What Makes a Binder Better Against UspA Domain-Containing Protein

The target is UspA domain-containing protein, from Actinomycetota.

Target sequence: MMNRIFVAVDDSSPALAAATFAIRLVLEQPAELHFVTINEPGRDSDIILRYVSSLAADAGVAASVEKCDGDHPFDALLVAAQLWKADLIIMGRSDMRRPGQPYVGSQTEHLLEFTHLPVLVVPDPEKSPQ
Starting binder sequence: MEAYRELIAAVRESVRVQREAYERGGRPSPEKLSDYFEAVLDAAFRLAASMGVDEREFLRDFIDIYREMLEDLEEVLEESR

The two are predicted to dock like this:
């Protein structure tokens, strides 16, 4: 039973797709929902979390939020998920073809190496699959 | 029903992400890849069951996904020779 759903978000389209998917899951299968963002220079974590919280609230879904700090953001994300006792991690997909992009693509790879939790990567709705 | 289709799409995307990481040379160990696929399949099964999805439909999607995961594991093993 998936009771505690942990969603990593940023201000990108793929993260928004992940948040939307998680909200729909909770509507089908009641669960606790937790949105987490990593503090990064040049990004407003409060705006990101307020926006995804408003999406959940508009759908009638309760959600908690958290900001992660640290020199090793993927470690911080893993620790946050473990401390919150997540059953499932959901995240969006970064554009894997952009060199040097540090979010989702490189973070997903590192997360998969160091966690026993299931991690679902939500497809970018703006990218055409086959 | 929409959530179920999105779930299946997310499972397939998660498999695809691992294959793309492998092609870039950043693959996890075979043990970690196997653990990841098992965790994802278990999560997908539990979520589908909670949604009341018909077992035959889920099994059909599950078999297709499982084949993709097995192909990825085979490629990882071949490259580690």
């Amino acid at each position: 039973m998936m009771n505690r759903i942990f969603v990593a978000v940023d201000d990108s389209s793929p993260a928004l797709a992940a948040a939307t998917f998680a909200i729909r899951l909770v509507l089908e299968q009641p669960a606790e929902l937790h949105f987490v963002t990593i503090n990064e220079p040049g990004r407003d974590s409060d705006i990101i979390l307020r926006y995804v919280s408003s999406l959940a609230a508009d759908a009638g879904v309760a959600a908690s939020v958290e900001k992660c700090d640290g020199d090793h953001p993927f470690d911080a994300l893993l620790v946050a998920a473990q401390l919150w006792k997540a059953d499932l991690i959901i995240m969006g997909r970064s554009d894997m073809r952009r060199p040097g992009q540090p979010y989702v693509g490189s973070q997903t790879e590192h997360l998969l190496e160091f966690t026993h939790l299931p991690v679902l990567v939500v497809p970018d709705p703006e990218k055409s699959p086959q | 029903m929409e959530a179920y289709r999105e779930l299946i799409a997310a499972v397939r995307e998660s498999v695809r992400v691992q294959r793309e990481a492998y092609e870039r040379g950043g693959r996890p160990s075979p043990e970690k890849l196997s653990d990841y696929f098992e965790a994802v399949l278990d999560a997908a099964f539990r979520l589908a069951a909670s949604m009341g999805v018909d077992e035959r439909e889920f099994l059909r999607d599950f078999i297709d996904i499982y084949r993709e995961m097995l192909e990825d594991l085979e490629e990882v093993l071949e490259e580690s020779r």

Every structure and every binding effect described here is computed; nothing has been measured at the bench.

Tell me if E13H/Q18R compromises binding of the starting design, our first parent. Yes, binding is predicted to be compromised. On the binder's helix 1, E13 forms a salt bridge with the target's R93 and packs against V121 and P123. H13 keeps the packing and hydrogen-bonds to the backbone of V121, but the salt bridge is gone. R18 gains packing on the target's L112. Losing the negative charge opposite R93 is a likely reason, though the two changes can't be separated. The parent stays.

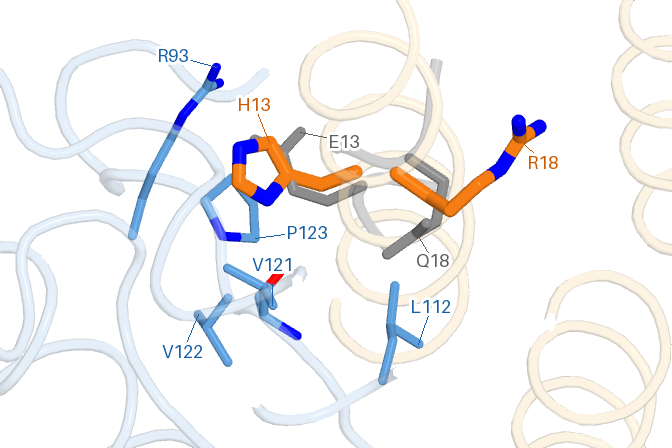
E13H and Q18R near target residues R93, L112, V121, V122 and P123, with the old side chains gray, the new ones orange and the target's residues blue. Only one of the repeated predictions is pictured each time, with dashes for its possible hydrogen bonds; only those that persist from model to model count as bonds in the text.

Does the S14D/K32Q variant enhance binding of the binder to the target? No, it is predicted to reduce binding sharply. In the parent, the side chain of S14, on helix 1, hydrogen-bonds to the backbone of the target's V121, while K32, on helix 2, only comes near E113. The mutant has no reliable modelled pose, so its new contacts can't be read. D14 brings a charge where a small neutral hydroxyl sat, which may be part of the trouble. The parent is kept.

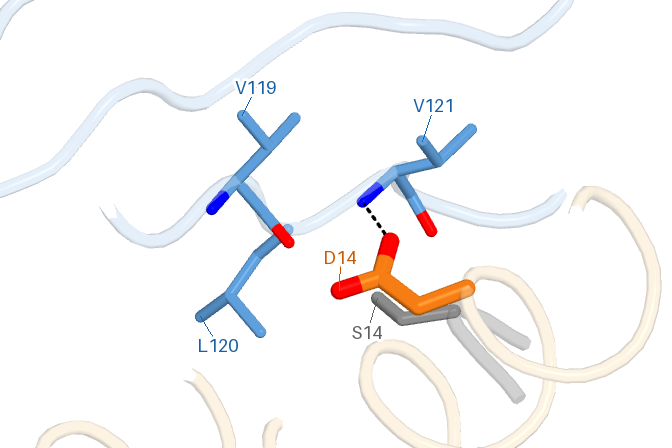
S14D beside target residues V119, L120 and V121.

If we swap in the E6R/A10V/S14V variant, does the binder hold onto the target any differently? Yes, it is predicted to lose hold badly. All three residues lie on helix 1. In the parent, E6 pairs with the target's R24 and packs on F21, A10 packs on V122, and S14 bonds to the V121 backbone. No dependable pose survives in the model. R6 would put positive charge near R24, and V14 has no hydroxyl; either could contribute. The parent remains.

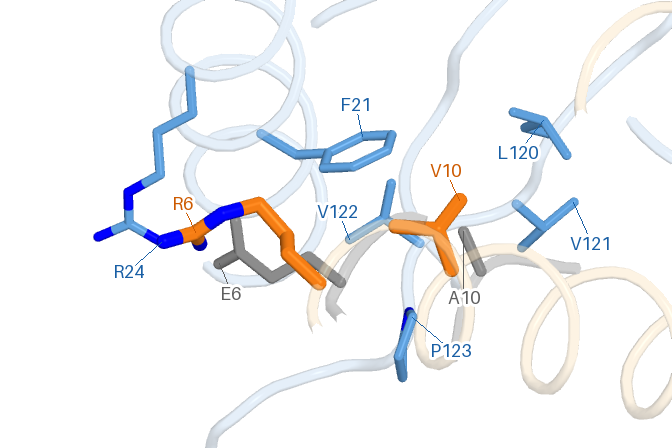
E6R and A10V, laid onto the earlier design's pose, near target residues F21, R24, L120, V121, V122 and P123.

Before I put E6M/V17G/Y36M/R46K on the order sheet, tell me: does it hurt binding to the target? Yes, binding is expected to suffer. On helix 1, M6 still packs on F21 but loses the salt bridge with the target's R24, and G17 gives up V17's packing on R93 and V121. On helix 2, M36 trades Y36's contacts with L112 and V119 for T115, and K46 touches M2 less than R46 did. Lost charge pairing and lost side-chain bulk probably both matter, but four changes came together. We keep the parent.

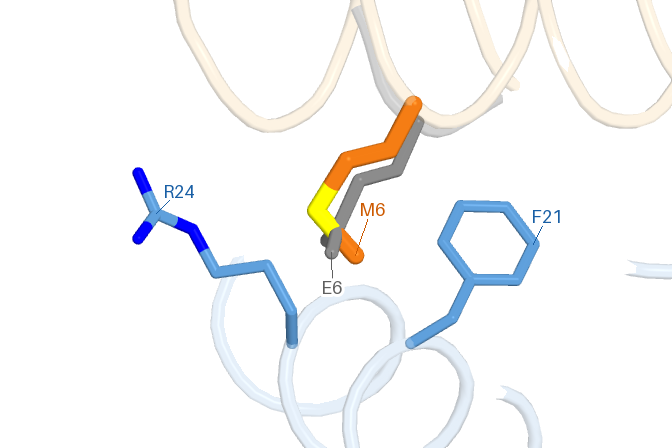
E6M beside target residues F21 and R24.

Could you possibly give me your verdict on A3L/Y36M/A39L: a help, a hindrance, or neither for binding the target? A help, by prediction. A3, near the start of helix 1, only grazes the target; L3 packs on F21, R24, L25 and E28. On helix 2, L39 extends A39's contact with P118 to H116 and L117, while M36 again swaps Y36's contacts for T115. The larger nonpolar side chains plausibly bury more surface, though no single change can claim the gain. This mutant becomes the parent.

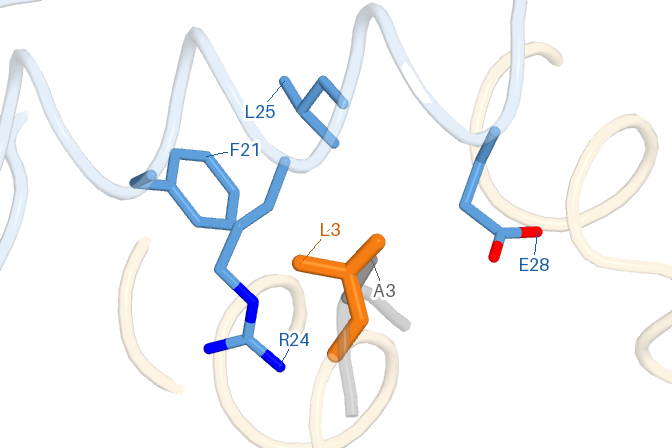
A3L beside target residues F21, R24, L25 and E28.

Tell me if V11E/E13M/S14A compromises binding. Yes, and the predicted loss is large. These helix 1 residues face the target in the parent: V11 sits close to L120, E13 pairs with R93, and S14 hydrogen-bonds to the backbones of V119 and V121. The model finds no trustworthy arrangement for the mutant. M13 cannot pair with R93 and A14 cannot make a side-chain hydrogen bond, which may explain some of the damage. The parent stands.

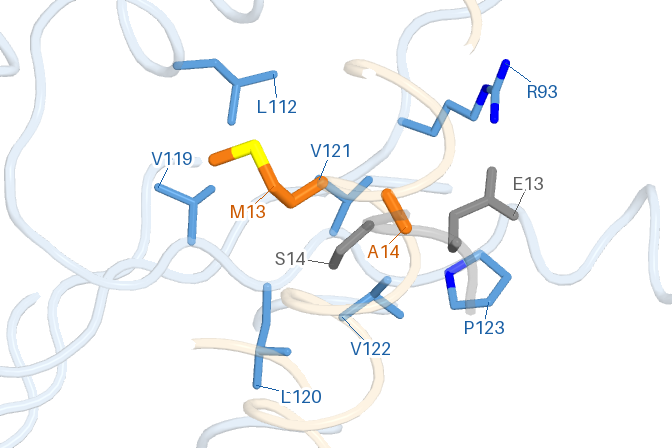
E13M and S14A, laid onto the earlier design's pose, near target residues R93, L112, V119, L120, V121, V122 and P123.

Does the L3Y/E13W variant enhance binding of the binder to the target? No, it is predicted to reduce binding. Y3 keeps all of L3's packing and adds a hydrogen bond to the backbone of F21. W13 packs on V121, P123 and P129, but no longer pairs with the target's R93. The uncharged ring cannot replace the acid's salt bridge, a plausible reason for the loss, though Y3 is not cleared. The parent is unchanged.

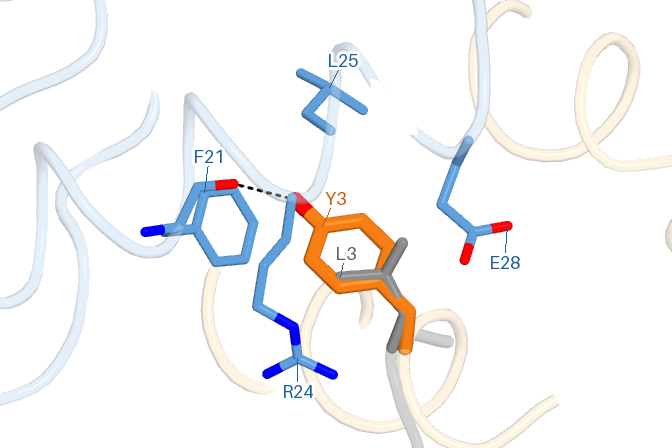
L3Y beside target residues F21, R24, L25 and E28.

If we swap in the K32L/L39K/V40F variant, does the binder hold onto the target any differently? Not really; the prediction is about the same. All three positions are on helix 2. L32 gives up K32's hydrogen bond to the T115 backbone and packs on F114 and H116 instead. K39 trades L39's packing for a bond to the H116 backbone, and F40 packs on L120. Gains and losses may simply offset each other. The parent carries on.

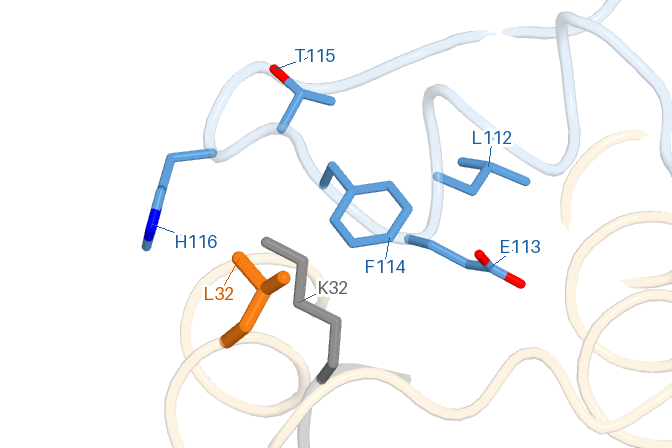
K32L near target residues L112, E113, F114, T115 and H116.

Before I put L3P/L47Q on the order sheet, tell me: does it hurt binding to the target? Yes, binding is predicted to suffer severely. L3 packs on F21, R24, L25 and E28 of the target, and L47, on helix 2, packs on M2 and L25. The mutant yields no pose worth trusting. Proline fits poorly within a helix, and glutamine is polar where leucine met nonpolar neighbors, so either change could be harmful. The parent holds its place.

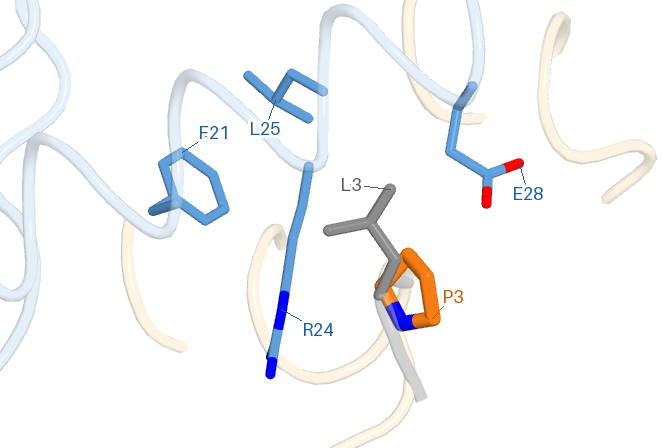
L3P beside target residues F21, R24, L25 and E28.

Could you possibly give me your verdict on E6D/E13R/R24N/S50F: a help, a hindrance, or neither for binding the target? A hindrance, by prediction. D6 keeps the salt bridge with the target's R24. R13 finds a new partner in D95 but sits near R93, its own charge. The binder's R24, at the end of helix 1, pairs with E109 and meets Y103; N24 does neither firmly. F50, on helix 2, gains packing on E28 and P30. The charge changes at 13 and 24 are the likelier culprits, but they are not isolated. The parent stays.

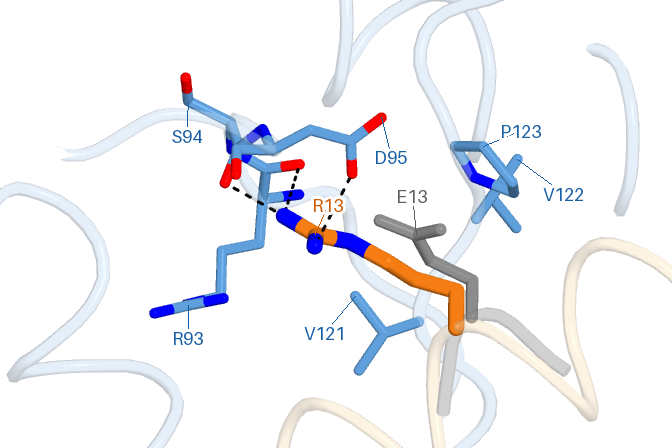
E13R near target residues R93, S94, D95, V121, V122 and P123.

Tell me if S14T/L33M compromises binding. It doesn't; it is predicted to strengthen it. T14 retains S14's hydrogen bonds to the backbones of V119 and V121 and also packs on V121. Residue 33, on helix 2, has no steady target contact before or after. Threonine's extra methyl beside a valine is a reasonable explanation, since the hydroxyl is kept. This mutant is the new parent.

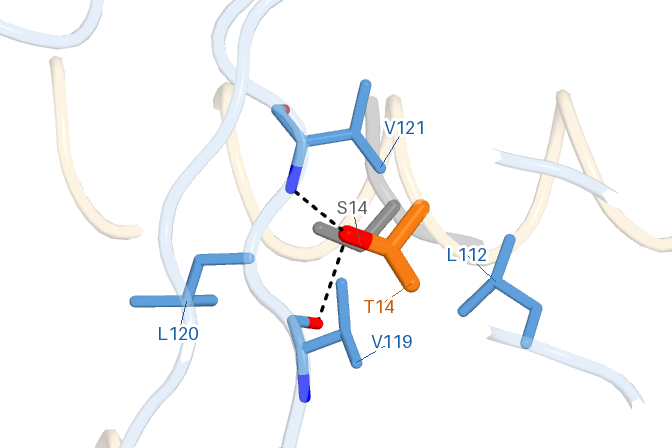
S14T beside target residues L112, V119, L120 and V121.

Does the E13R/R16L variant enhance binding of the binder to the target? No, it is predicted to reduce binding. R13 still packs on V121 and P123, but the salt bridge with the target's R93 gives way to two positive charges close together. R16, also on helix 1, only brushes R93, and L16 makes no steady contact. Charge repulsion at position 13 is the probable cause. We return to the parent.

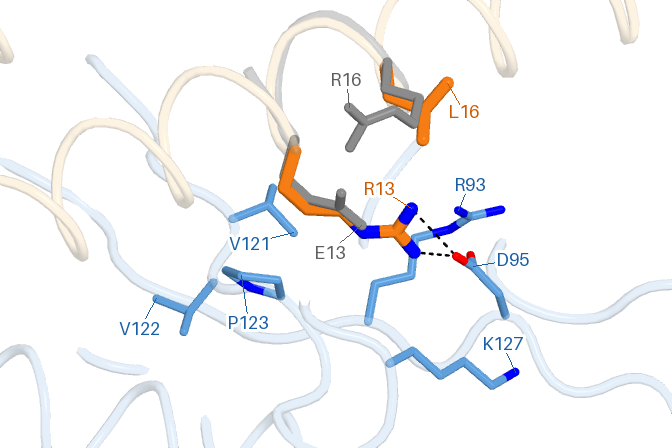
E13R and R16L near target residues R93, D95, V121, V122, P123 and K127.

If we swap in the V40A/S50G variant, does the binder hold onto the target any differently? Not really; it is predicted to do about as well as before. Both positions are on helix 2. V40 only skims P118, V119 and L120, and A40 still skims the last two. S50 packs on Q29, which G50 merely grazes. Trimming side chains that contributed little contact probably costs little. The parent is retained.

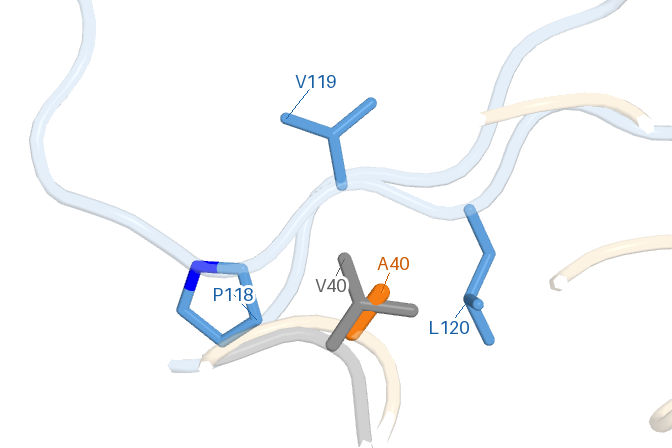
V40A beside target residues P118, V119 and L120.

Before I put E6R/V17A/P28E/L39H on the order sheet, tell me: does it hurt binding to the target? Yes, binding is expected to suffer. R6 finds hydrogen bonds with A17's backbone and T20 on the target, yet loses the salt bridge and sits near R24. A17 on the binder drops V17's contact with L112, E28 in the loop loses P28's packing on E113, and H39 adds H116 to P118. Like charges at R24 and E113 may explain the drop, though four changes share it. The parent survives.

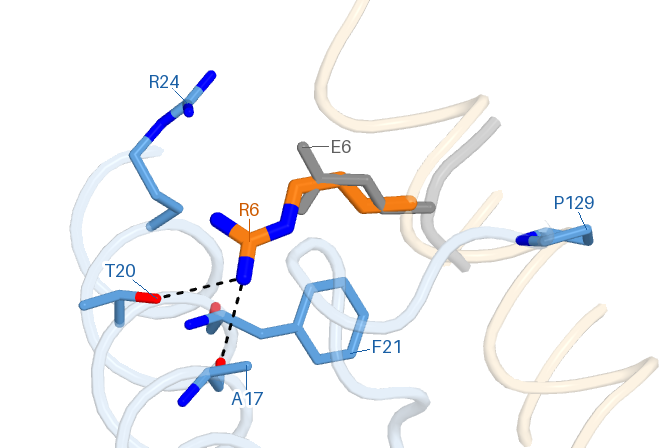
E6R near target residues A17, T20, F21, R24 and P129.

Could you possibly give me your verdict on R46E/S50G/E57R/I63R: a help, a hindrance, or neither for binding the target? A help, by prediction. On helix 2, E46 replaces R46's packing on the target's M1 with a hydrogen bond to that residue's backbone, and G50 loosens the contact with Q29. R57 and R63, on helix 3, make no steady target contact, nor did the residues they replace. The new hydrogen bond may help, but the contacts don't fully account for the gain. This mutant becomes the parent.

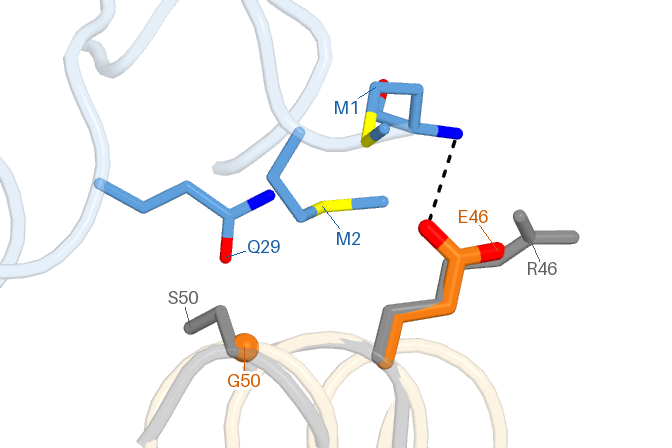
R46E and S50G near target residues M1, M2 and Q29.

Tell me if L3H/Q18E/M36S/E46M compromises binding. Yes, binding is predicted to be compromised. H3 keeps R24 and E28 but loses packing on F21 and L25. E18 still packs on L112. S36 barely reaches L112, where M36 also covered P118 and V119, and M46 exchanges the M1 backbone bond for packing. Smaller or more polar side chains at 3 and 36 probably leave nonpolar surface uncovered. The parent stays in place.

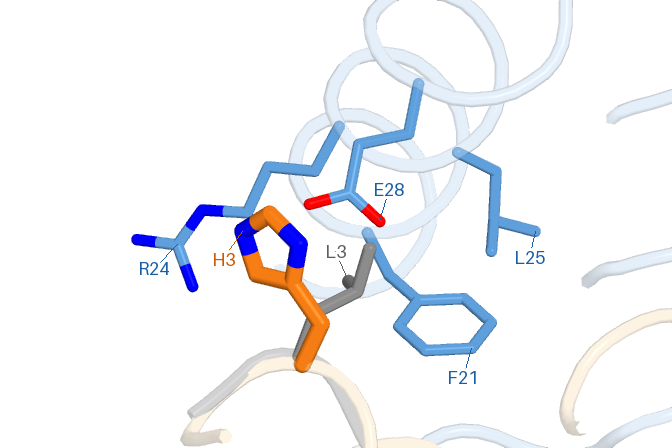
L3H beside target residues F21, R24, L25 and E28.

Does the L7H/K32S variant enhance binding of the binder to the target? No, it is predicted to reduce binding greatly. H7, on helix 1, still packs on F21. S32 loses everything K32 had: packing on E113 and the hydrogen bond to the T115 backbone. Serine is probably too short to reach, but a polar ring at position 7 could also be at fault. The parent is kept.

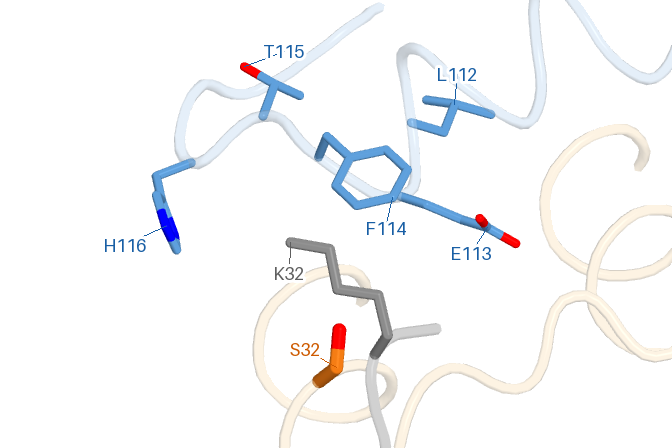
K32S near target residues L112, E113, F114, T115 and H116.

If we swap in the L3A/E6F/E13Y/A43V variant, does the binder hold onto the target any differently? Yes, it is predicted to lose hold. A3 only grazes R24 and E28. F6 and Y13 pack well, on F21 and around R93 respectively, but both salt bridges, to R24 and R93, disappear. V43, on helix 2, adds L88 to its contacts with M2 and P118. The lost acids probably outweigh the added packing, with A3 a further suspect. The parent remains.

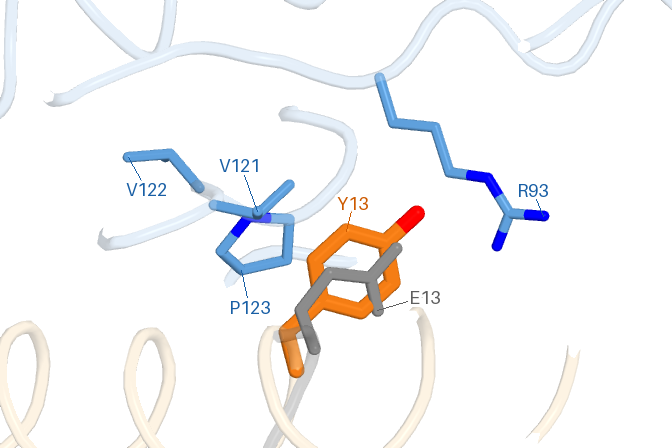
E13Y near target residues R93, V121, V122 and P123.

Before I put L7F/T14V/A21N/L39Y on the order sheet, tell me: does it hurt binding to the target? Yes, binding is predicted to suffer badly. F7 reaches M2, L25 and L120 as well as F21, while N21 and Y39 keep the old contacts with E109 and P118. V14 packs on L112, L120 and V121 but loses both backbone hydrogen bonds. Valine is close to threonine in size yet has no hydroxyl, so that loss is a fair suspect; the contacts don't explain the full drop. The parent is unchanged.

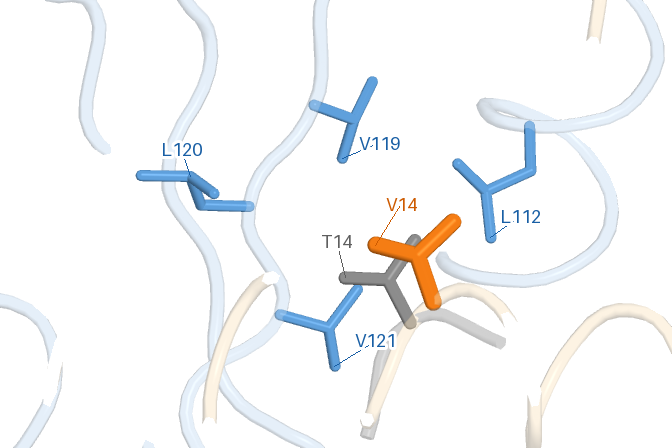
T14V beside target residues L112, V119, L120 and V121.

The overall best is therefore the R46E/S50G/E57R/I63R mutant, which also carries A3L/Y36M/A39L and S14T/L33M. It is predicted to bind far better than the starting design.

Final binder sequence: MELYRELIAAVRETVRVQREAYERGGRPSPEKMSDMFELVLDAAFELAAGMGVDERRFLRDFRDIYREMLEDLEEVLEESR

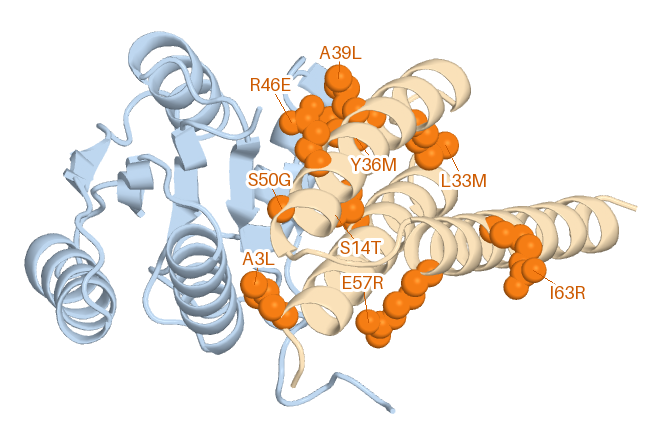
The whole final complex, with the target pale blue, the binder pale orange and the side chains that differ from the start shown as orange spheres.

So what does this target want from a binder? The predictions favor a helix 1 that combines acids, a hydroxyl and nonpolar bulk. Keep an acid at 13 to pair with the target's R93: histidine, methionine, tryptophan, arginine and tyrosine all came with losses, even where packing survived. Keep glutamate at 6 for R24. Aspartate preserved that bridge, and its mutant's loss may lie elsewhere. Position 14 favors threonine, with a hydroxyl for the V119 and V121 backbones and a methyl for V121; aspartate, valine and alanine all appeared in mutants with large losses.

At position 3, leucine suits the patch of F21, R24, L25 and E28. Avoid proline there, and expect little from alanine or histidine. Valine at 17 is worth keeping over glycine or alanine. On helix 2, methionine at 36 and leucine at 39 belong to a favorable combination, as does glutamate at 46, though none was tested alone. Lysine at 32 offers a useful reach to E113 and T115, but leucine was tolerated in one mixture. Position 40 appears forgiving.

Above all, avoid placing positive charge beside R24 or R93, and don't assume that extra packing will repay a lost salt bridge or hydrogen bond. Most changes arrived in groups, so these are leanings to test one at a time.